Engineer: The site on this Pseudoalteromonas diguanylate cyclase mixes hydrophobic side chains, charged groups and exposed backbone. A binder has to cover the greasy parts without leaving the polar ones short of partners.

The target is: MLMLDVDHFKSVNDRAGHAIGDKVLIAIASTLNNCVRETDSVCRLGGEEFAVILPNIDKDGAEVTAEKIRTAIERTDIPEYTDIYGQVTTSIGIAKAEENETIDTVLTNADKALYLAKESGRNKSVLFIPQDS

The starting 90-residue minibinder is: SSPSELRSDEGIKRLAKELSEAKSEEEVRRIIRKALLKIGIPKLSPEESRRYLRRLNIFYHMLNGRDPENKIRISDIIYEVYREVIAESQ

Co-folded model of the target and the binder:
């Protein structure tokens, strides 16, 4: 599972207003849908939060997909925004569901990875790595 | 079923399946509204509510894949109904 947050989205709304902020989110959703397989799912979970569900994928494939998404979003030209204010970027947390893990655990792990992506400079993807091995 | 059981992964899976079988946006909204009231959304913290709504959204998409041909944009409806329920409880 990938957990995505739009970097500095409050600043997008502050600069360009909520109407253009909504267009940014629509463009990001469109870009996400174009980056994934037909079997994958794109979910909007909140204002600027998205999840991508990648069935039947390993950790390496999830990392490749996350980087494909991150770069595609960074290169997306958004009418009435990017020419004026610059590119929009995302931070991505990656978690793979292990056998018998609950969805709540996978979400928590993806959130931790997303936090690390943001804390370490944003505009990057981070794979969740369990501490106890 | 208790509110905590309805908030479990199994309770949410049942709700997601019921939503996948709904035949209209009106029916989807009624199912979601009933479920949110049953789990006690107005009494939950914002963080508890966010955790529930995220899991519901994800389980729905895991069962039904990307935007099924005859399906409504479930994510938008979930949040619209949630805001309505919260507004009514003030």
């Amino acid at each position: 599972m990938l957990m995505l947050d739009v970097d500095h989205f409050k600043s997008v709304n502050d600069r360009a207003g909520h109407a253009i902020g909504d267009k940014v989110l629509i463009a990001i959703a469109s870009t996400l849908n174009n980056c994934v397989r037909e079997t994958d799912s794109v979910c909007r979970l909140g204002g600027e939060e998205f999840a991508v569900i990648l069935p039947n994928i390993d950790k390496d494939g999830a990392e490749v997909t996350a980087e494909k998404i991150r770069t595609a979003i960074e290169r997306t030209d958004i009418p009435e925004y990017t020419d004026i204010y610059g590119q929009v970027t995302t931070s991505i947390g990656i978690a793979k569901a292990e056998e018998n893990e609950t969805i709540d655990t996978v979400l928590t792990n993806a959130d931790k990875a997303l936090y690390l992506a943001k804390e370490s400079g944003r505009n990057k993807s981070v794979l969740f790595i369990p501490q106890d091995s | 079923s208790s509110p905590s059981e309805l908030r479990s992964d199994e309770g949410i899976k049942r709700l997601a399946k019921e939503l996948s079988e709904a035949k209209s946006e009106e029916e989807v909204r009624r199912i979601i509204r009933k479920a949110l009231l049953k789990i006690g959304i107005p009494k939950l913290s914002p963080e508890e509510s966010r955790r529930y709504l995220r899991r519901l959204n994800i389980f729905y998409h895991m069962l039904n894949g990307r935007d099924p041909e005859n399906k409504i944009r479930i994510s938008d409806i979930i949040y619209e109904v949630y805001r309505e329920v919260i507004a009514e409880s003030q």

Analyst: All structures and outcomes here are predictions, with no experiment behind them. Each step is compared with the reference, the best design so far.

Engineer: The first replacement is Arg54Lys. The binder's Arg54, in helix 4, packs on target Leu45 and forms a salt bridge with Asp111. Is the change predicted to be neutral?

Analyst: Yes, so the reference stays. Lysine lies against target Leu45 and Leu107 and pairs with Glu49 instead. Either long, positive side chain seems able to reach an acid.

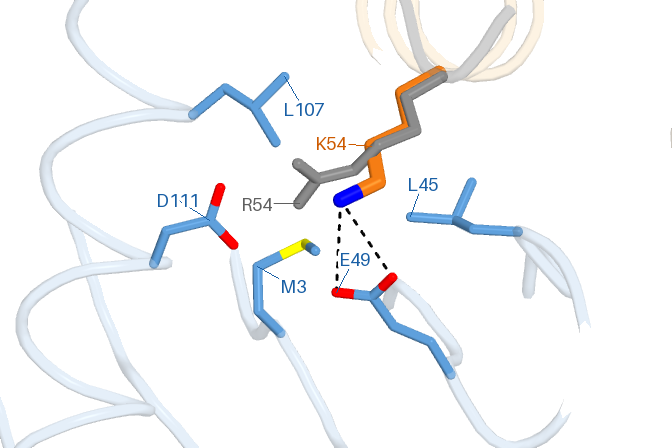
Arg54Lys near target Leu45, Glu49 and Asp111, with the old side chain gray, the new one orange and target residues blue. Each close-up shows one of several predicted models, with close polar atoms joined by dashes; the text counts only contacts that most of the models share.

Engineer: Take Arg50Ile, Arg51Glu and Tyr79Glu together. Arg50 pairs with target Glu49, Arg51 grazes Asp104, and Tyr79 rests on Leu45 and hydrogen-bonds to its backbone. Does predicted binding drop?

Analyst: Yes, it drops, and no reliable pose emerges. Lost packing or extra negative charge near target acids could be responsible.

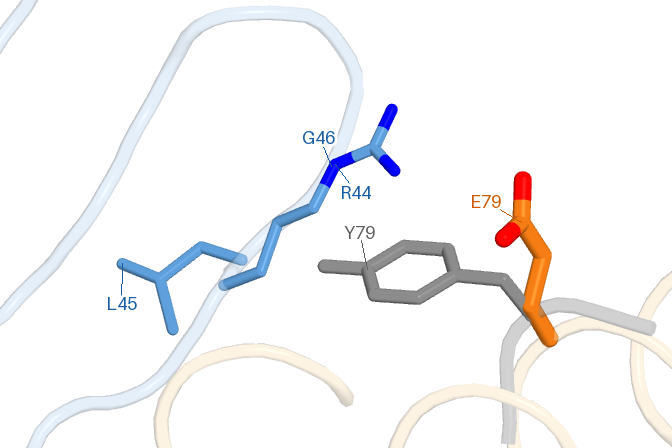
Tyr79Glu near target Arg44, Leu45 and Gly46.

Engineer: Next come Asn57Trp, His61Lys and Gly65Ile. Asn57 touches target Leu45 and the Arg44 backbone, His61 packs on Ser41 and Cys43, and Gly65 brushes Ser41. Is the modelled binder better or worse?

Analyst: Far worse, with no dependable placement. Added bulk may crowd the target's strand, though no single replacement can be blamed.

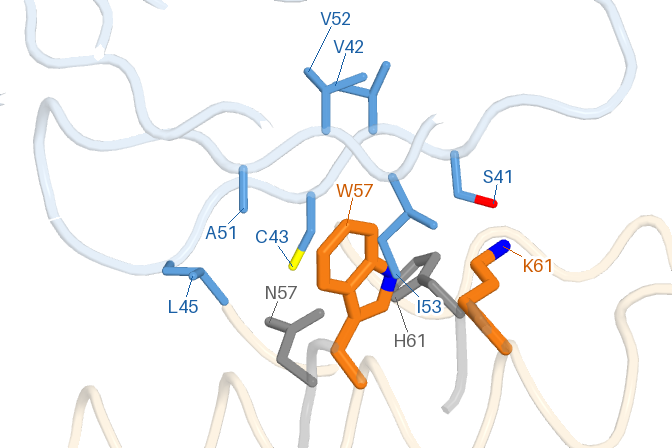
Asn57Trp and His61Lys near target Ser41, Cys43 and Leu45.

Engineer: Pro68, in the binder's helix 5, has no lasting target contact. How does Pro68Ala alter the computed interaction?

Analyst: It is enhanced, and this becomes the reference. Alanine nestles against target Ala29 and Ser30, while binder Arg50 gains a salt bridge to Asp111. A small methyl group probably lets the helices sit close together.

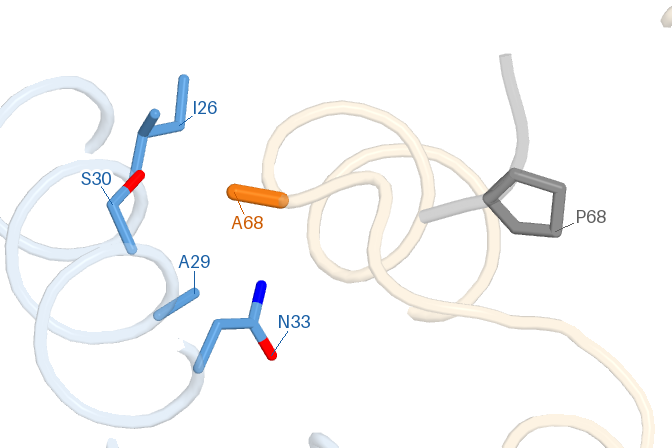
Pro68Ala near target Ala29 and Ser30, with the old binder laid onto the new pose.

Engineer: Arg54 still touches target Leu45 and Asp111. Is Arg54Ser expected to be neutral?

Analyst: No, it is strongly detrimental. Serine keeps the Leu45 contact but makes no salt bridge, presumably lacking both charge and reach.

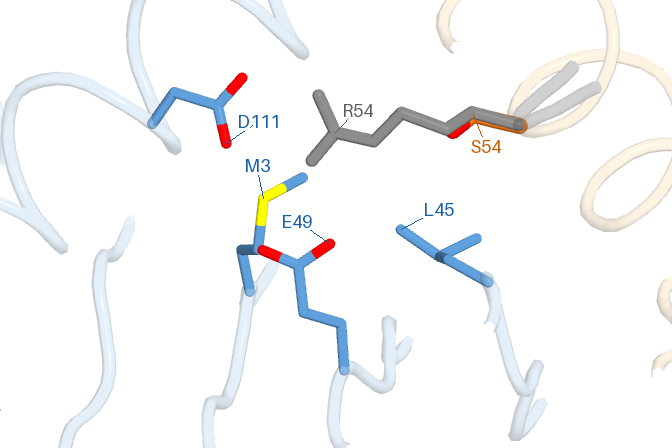
Arg54Ser near target Leu45, Glu49 and Asp111.

Engineer: Judge Arg51Leu, Arg55Tyr and Asn57Arg together. Arg51 skims target Asp104, Arg55 pairs with it and packs on Ile103, and Asn57 sits against Arg44 and Leu45. Does modelled binding fall?

Analyst: Yes, steeply, leaving no trustworthy pose. Removing positive charge near target Asp104 and adding it beside Arg44 are both plausible causes.

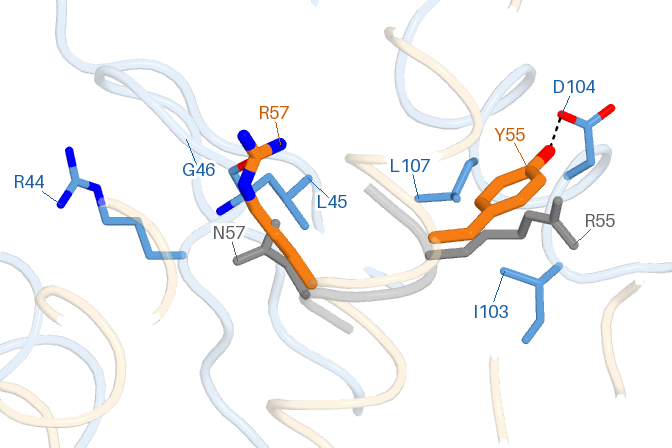
Arg55Tyr and Asn57Arg near target Arg44, Leu45, Ile103 and Asp104.

Engineer: The binder's Glu69 rests on target Ile26. Does Glu69Tyr make a better or worse predicted binder?

Analyst: Neither, and the reference stands. The ring only grazes target Ile26, so its extra surface apparently goes unused.

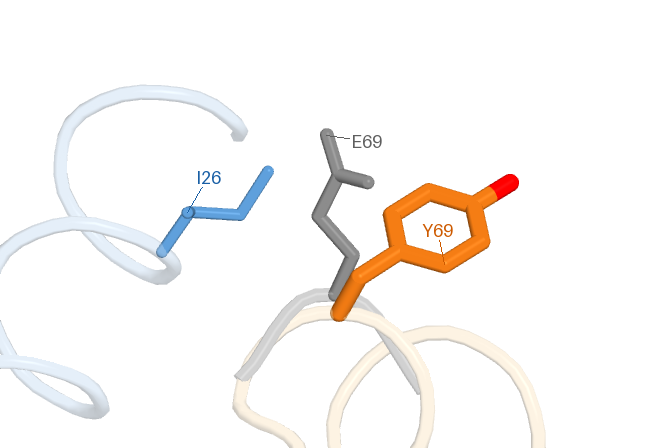
Glu69Tyr beside target Ile26.

Engineer: What does Arg54Asn, at the position touching target Leu45 and Asp111, do to the computed interaction?

Analyst: It greatly diminishes it. Like serine, asparagine touches target Leu45 without forming a salt bridge, suggesting that polarity cannot substitute for a long cation.

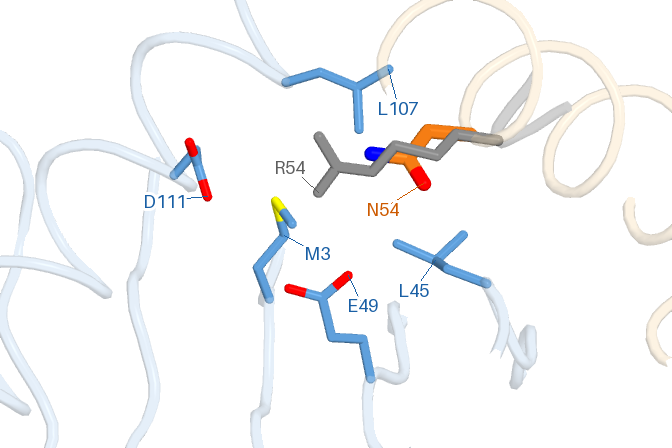
Arg54Asn near target Leu45, Glu49 and Asp111.

Engineer: Arg51 makes only glancing contact with target Asp104. Is Arg51Tyr alone neutral in the predictions?

Analyst: No, it is very detrimental. Tyrosine also just brushes target Asp104, but the binder shifts, and its Asn57 and His61 lose contacts with target Arg44. The local contact doesn't explain so large a loss.

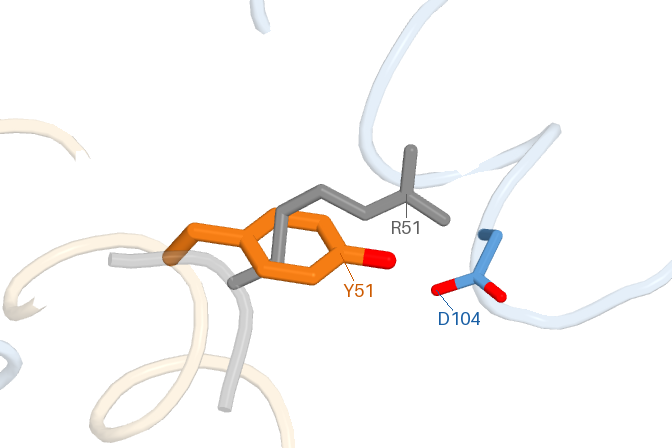
Arg51Tyr beside target Asp104.

Engineer: Consider Glu25Asp, Arg66Lys and Ile74Met. Glu25 and Ile74 have no regular target partner, while the loop residue Arg66 hydrogen-bonds to the backbone of target Asn33, Arg37 and Glu38. Does expected binding drop?

Analyst: No, it climbs, and all three enter the reference. Lys66 retains only target Asn33, and Asp25 and Met74 make no lasting contact. Binder Ile58 and Met62 gain packing on target Ile53 and Ser41, respectively. The binder may seat better, but no replacement can take individual credit.

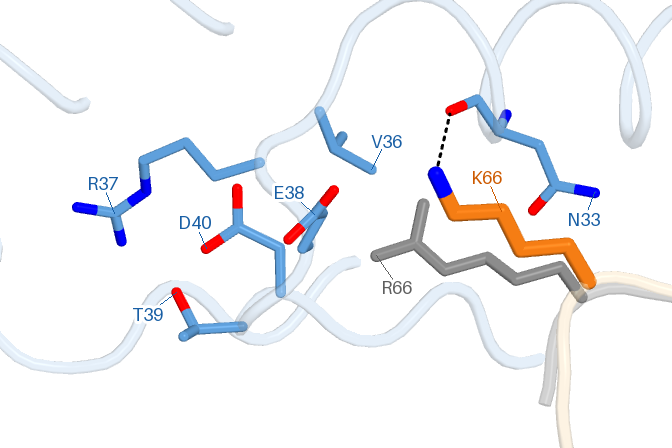
Arg66Lys near target Asn33, Arg37 and Glu38.

Engineer: The binder's Glu26, in helix 3, has no persistent target contact. Is Glu26Ala modelled as better or worse?

Analyst: It stays comparable and is not kept. Alanine is likewise out of contact, which probably explains the indifference.

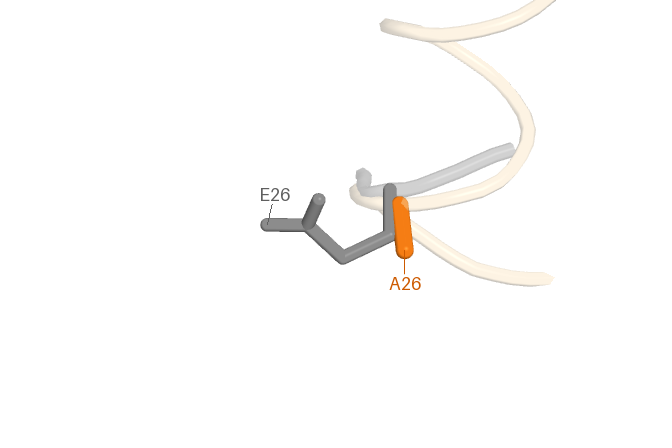
Glu26Ala, with no target residue close enough to draw.

Engineer: Ser2, at the binder's amino terminus, also lacks a target partner. How does Ser2Arg affect the predicted interaction?

Analyst: It leaves it essentially unaltered, so the reference holds. Arginine finds no partner either, apparently being too far from the interface.

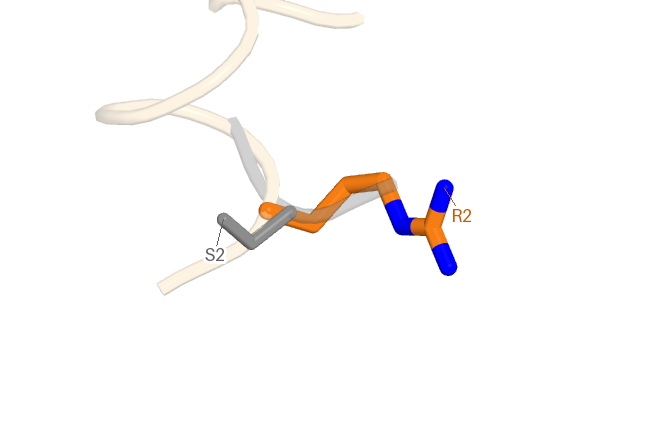
Ser2Arg, with no target residue close enough to draw.

Engineer: Now combine Arg51Tyr, Ile58Phe and Glu69Leu. Arg51 grazes target Asp104, Ile58 sits among Cys43, Leu45, Ile53, Ile103 and Leu107, and Glu69 touches Ile26. Is the combination computed to be neutral?

Analyst: No, it is severely detrimental, with no credible pose. Phenylalanine might overfill the pocket, but Arg51Tyr was already damaging alone, so that remains uncertain.

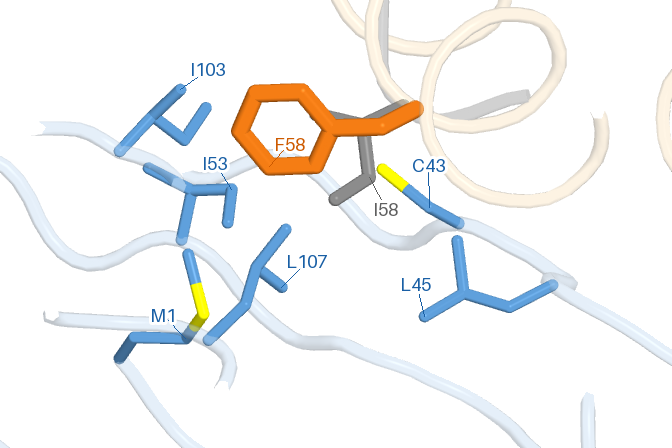
Ile58Phe among target Cys43, Leu45, Ile53, Ile103 and Leu107.

Engineer: Arg54 now bridges target Glu49 and Asp111. Does predicted binding fall with Arg54Pro?

Analyst: Yes, sharply. Proline merely skims target Leu45 and Leu107, and binder Arg50 loses its salt bridge too. Besides lacking charge, proline may distort the helix.

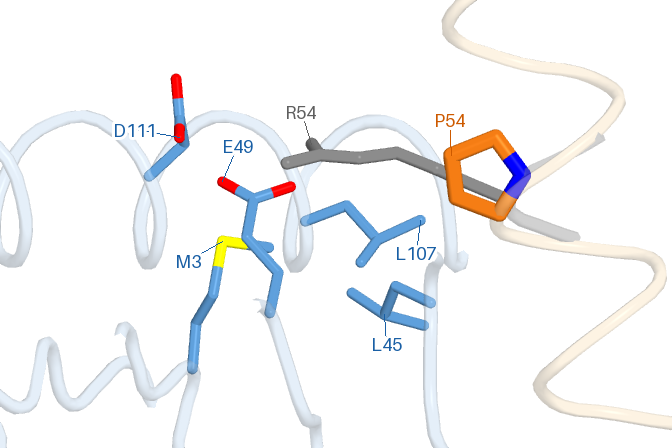
Arg54Pro near target Leu45, Glu49, Leu107 and Asp111.

Engineer: Lys71, in helix 5, packs on target Val42 and hydrogen-bonds to its backbone. Is Lys71Arg expected to be better or worse?

Analyst: Far worse. Arginine keeps those contacts and adds a hydrogen bond to target Asn33, but binder His61, Met62 and Lys66 lose packing. Its broad, charged tip may disturb the fit nearby.

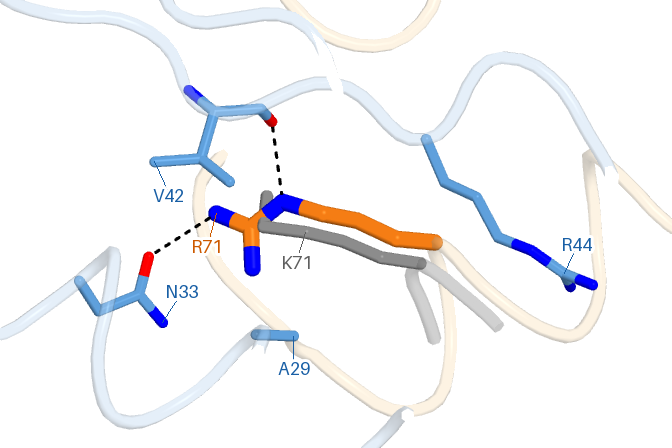
Lys71Arg near target Asn33 and Val42.

Engineer: How does Lys71Met, replacing that same partner of target Val42, change the modelled interaction?

Analyst: It is enhanced, giving a new reference. Methionine gives up the hydrogen bond and packs against target Ala29, Val42, Cys43, Arg44 and Phe50. This largely nonpolar recess seems to prefer a flexible, uncharged chain to either cation.

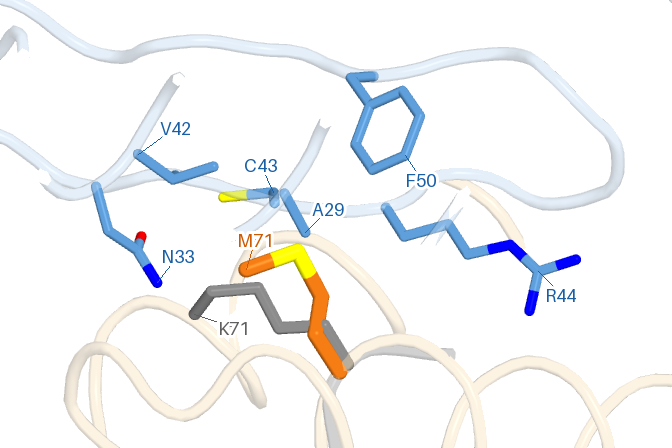
Lys71Met among target Ala29, Val42, Cys43, Arg44 and Phe50.

Engineer: Ile72 packs on target Leu25, Ile26, Arg44 and Phe50, and its backbone hydrogen-bonds to Arg44. Is Ile72Glu predicted to be neutral?

Analyst: No, it is highly detrimental. Those contacts vanish, and the carboxylate lands near target Asp22. Lost hydrophobic burial and charge repulsion probably both contribute.

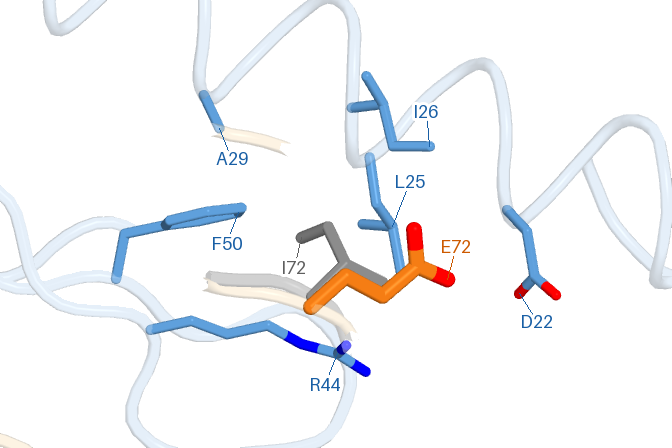
Ile72Glu near target Asp22, Leu25, Ile26 and Phe50.

Engineer: Judge Glu69Arg, where glutamate leans on target Ile26. Does computed binding drop?

Analyst: No, it holds steady, and the reference is unchanged. Arginine leans on the same residue, suggesting that charge matters little here.

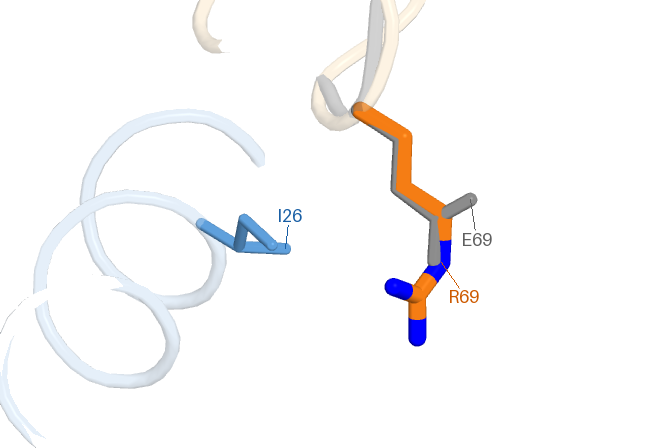
Glu69Arg beside target Ile26.

Engineer: Ile58 currently contacts target Cys43, Leu45, Ile103 and Leu107. Does Ile58Leu give a better or worse predicted binder?

Analyst: Neither, so isoleucine stays. Leucine trades target Leu107 for Ile53 and keeps the rest. The pocket appears to accept either aliphatic shape.

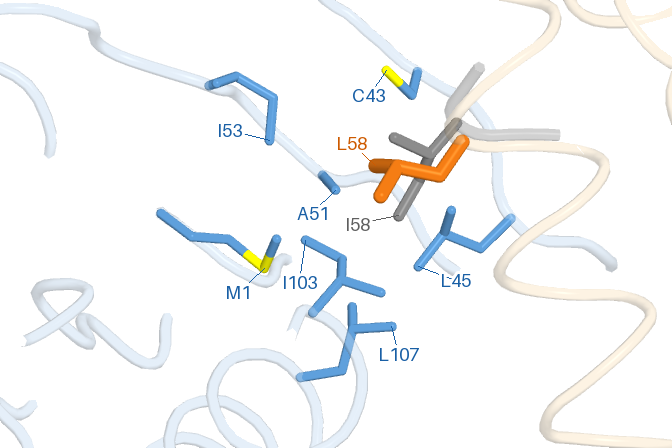
Ile58Leu among target Cys43, Leu45, Ile53, Ile103 and Leu107.

Engineer: Which design is best overall?

Analyst: The one carrying Glu25Asp, Arg66Lys, Pro68Ala, Lys71Met and Ile74Met. It is predicted to bind far better than the start, and its modelled interface is confident.

Its sequence is: SSPSELRSDEGIKRLAKELSEAKSDEEVRRIIRKALLKIGIPKLSPEESRRYLRRLNIFYHMLNGKDAENMIRMSDIIYEVYREVIAESQ

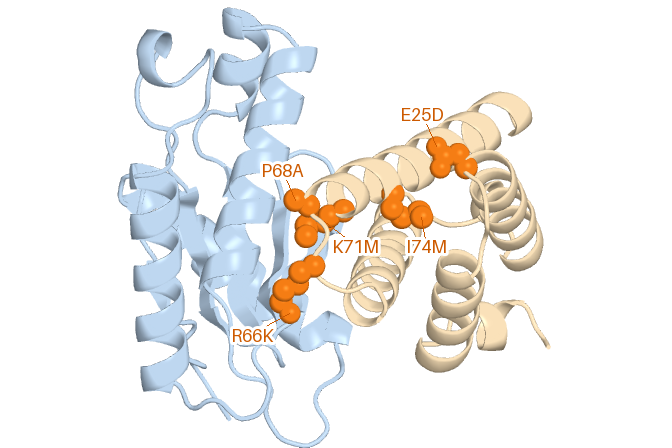
The final complex, with the target pale blue, the binder pale orange and side chains that differ from the start as orange spheres.

Engineer: What does this target want from a binder?

Analyst: The predictions favor two helices that cover its hydrophobic patches and pair with the acids alongside. Helix 4 needs a long cation at 54 for target Glu49 and Asp111, and does well with isoleucine or leucine at 58 against Leu45 and Ile103. Helix 5 does best with a small alanine at 68 against target Ala29 and Ser30, methionine at 71 near Val42, and hydrophobic Ile72 against Leu25, Ile26 and Phe50. Binder Arg50, Arg55, Asn57, His61 and Tyr79 also carry contacts, though they were changed only in groups, while position 69 is tolerant.

The predictions argue against short, uncharged residues at binder position 54, tyrosine at 51, arginine at 71 and an acid at 72.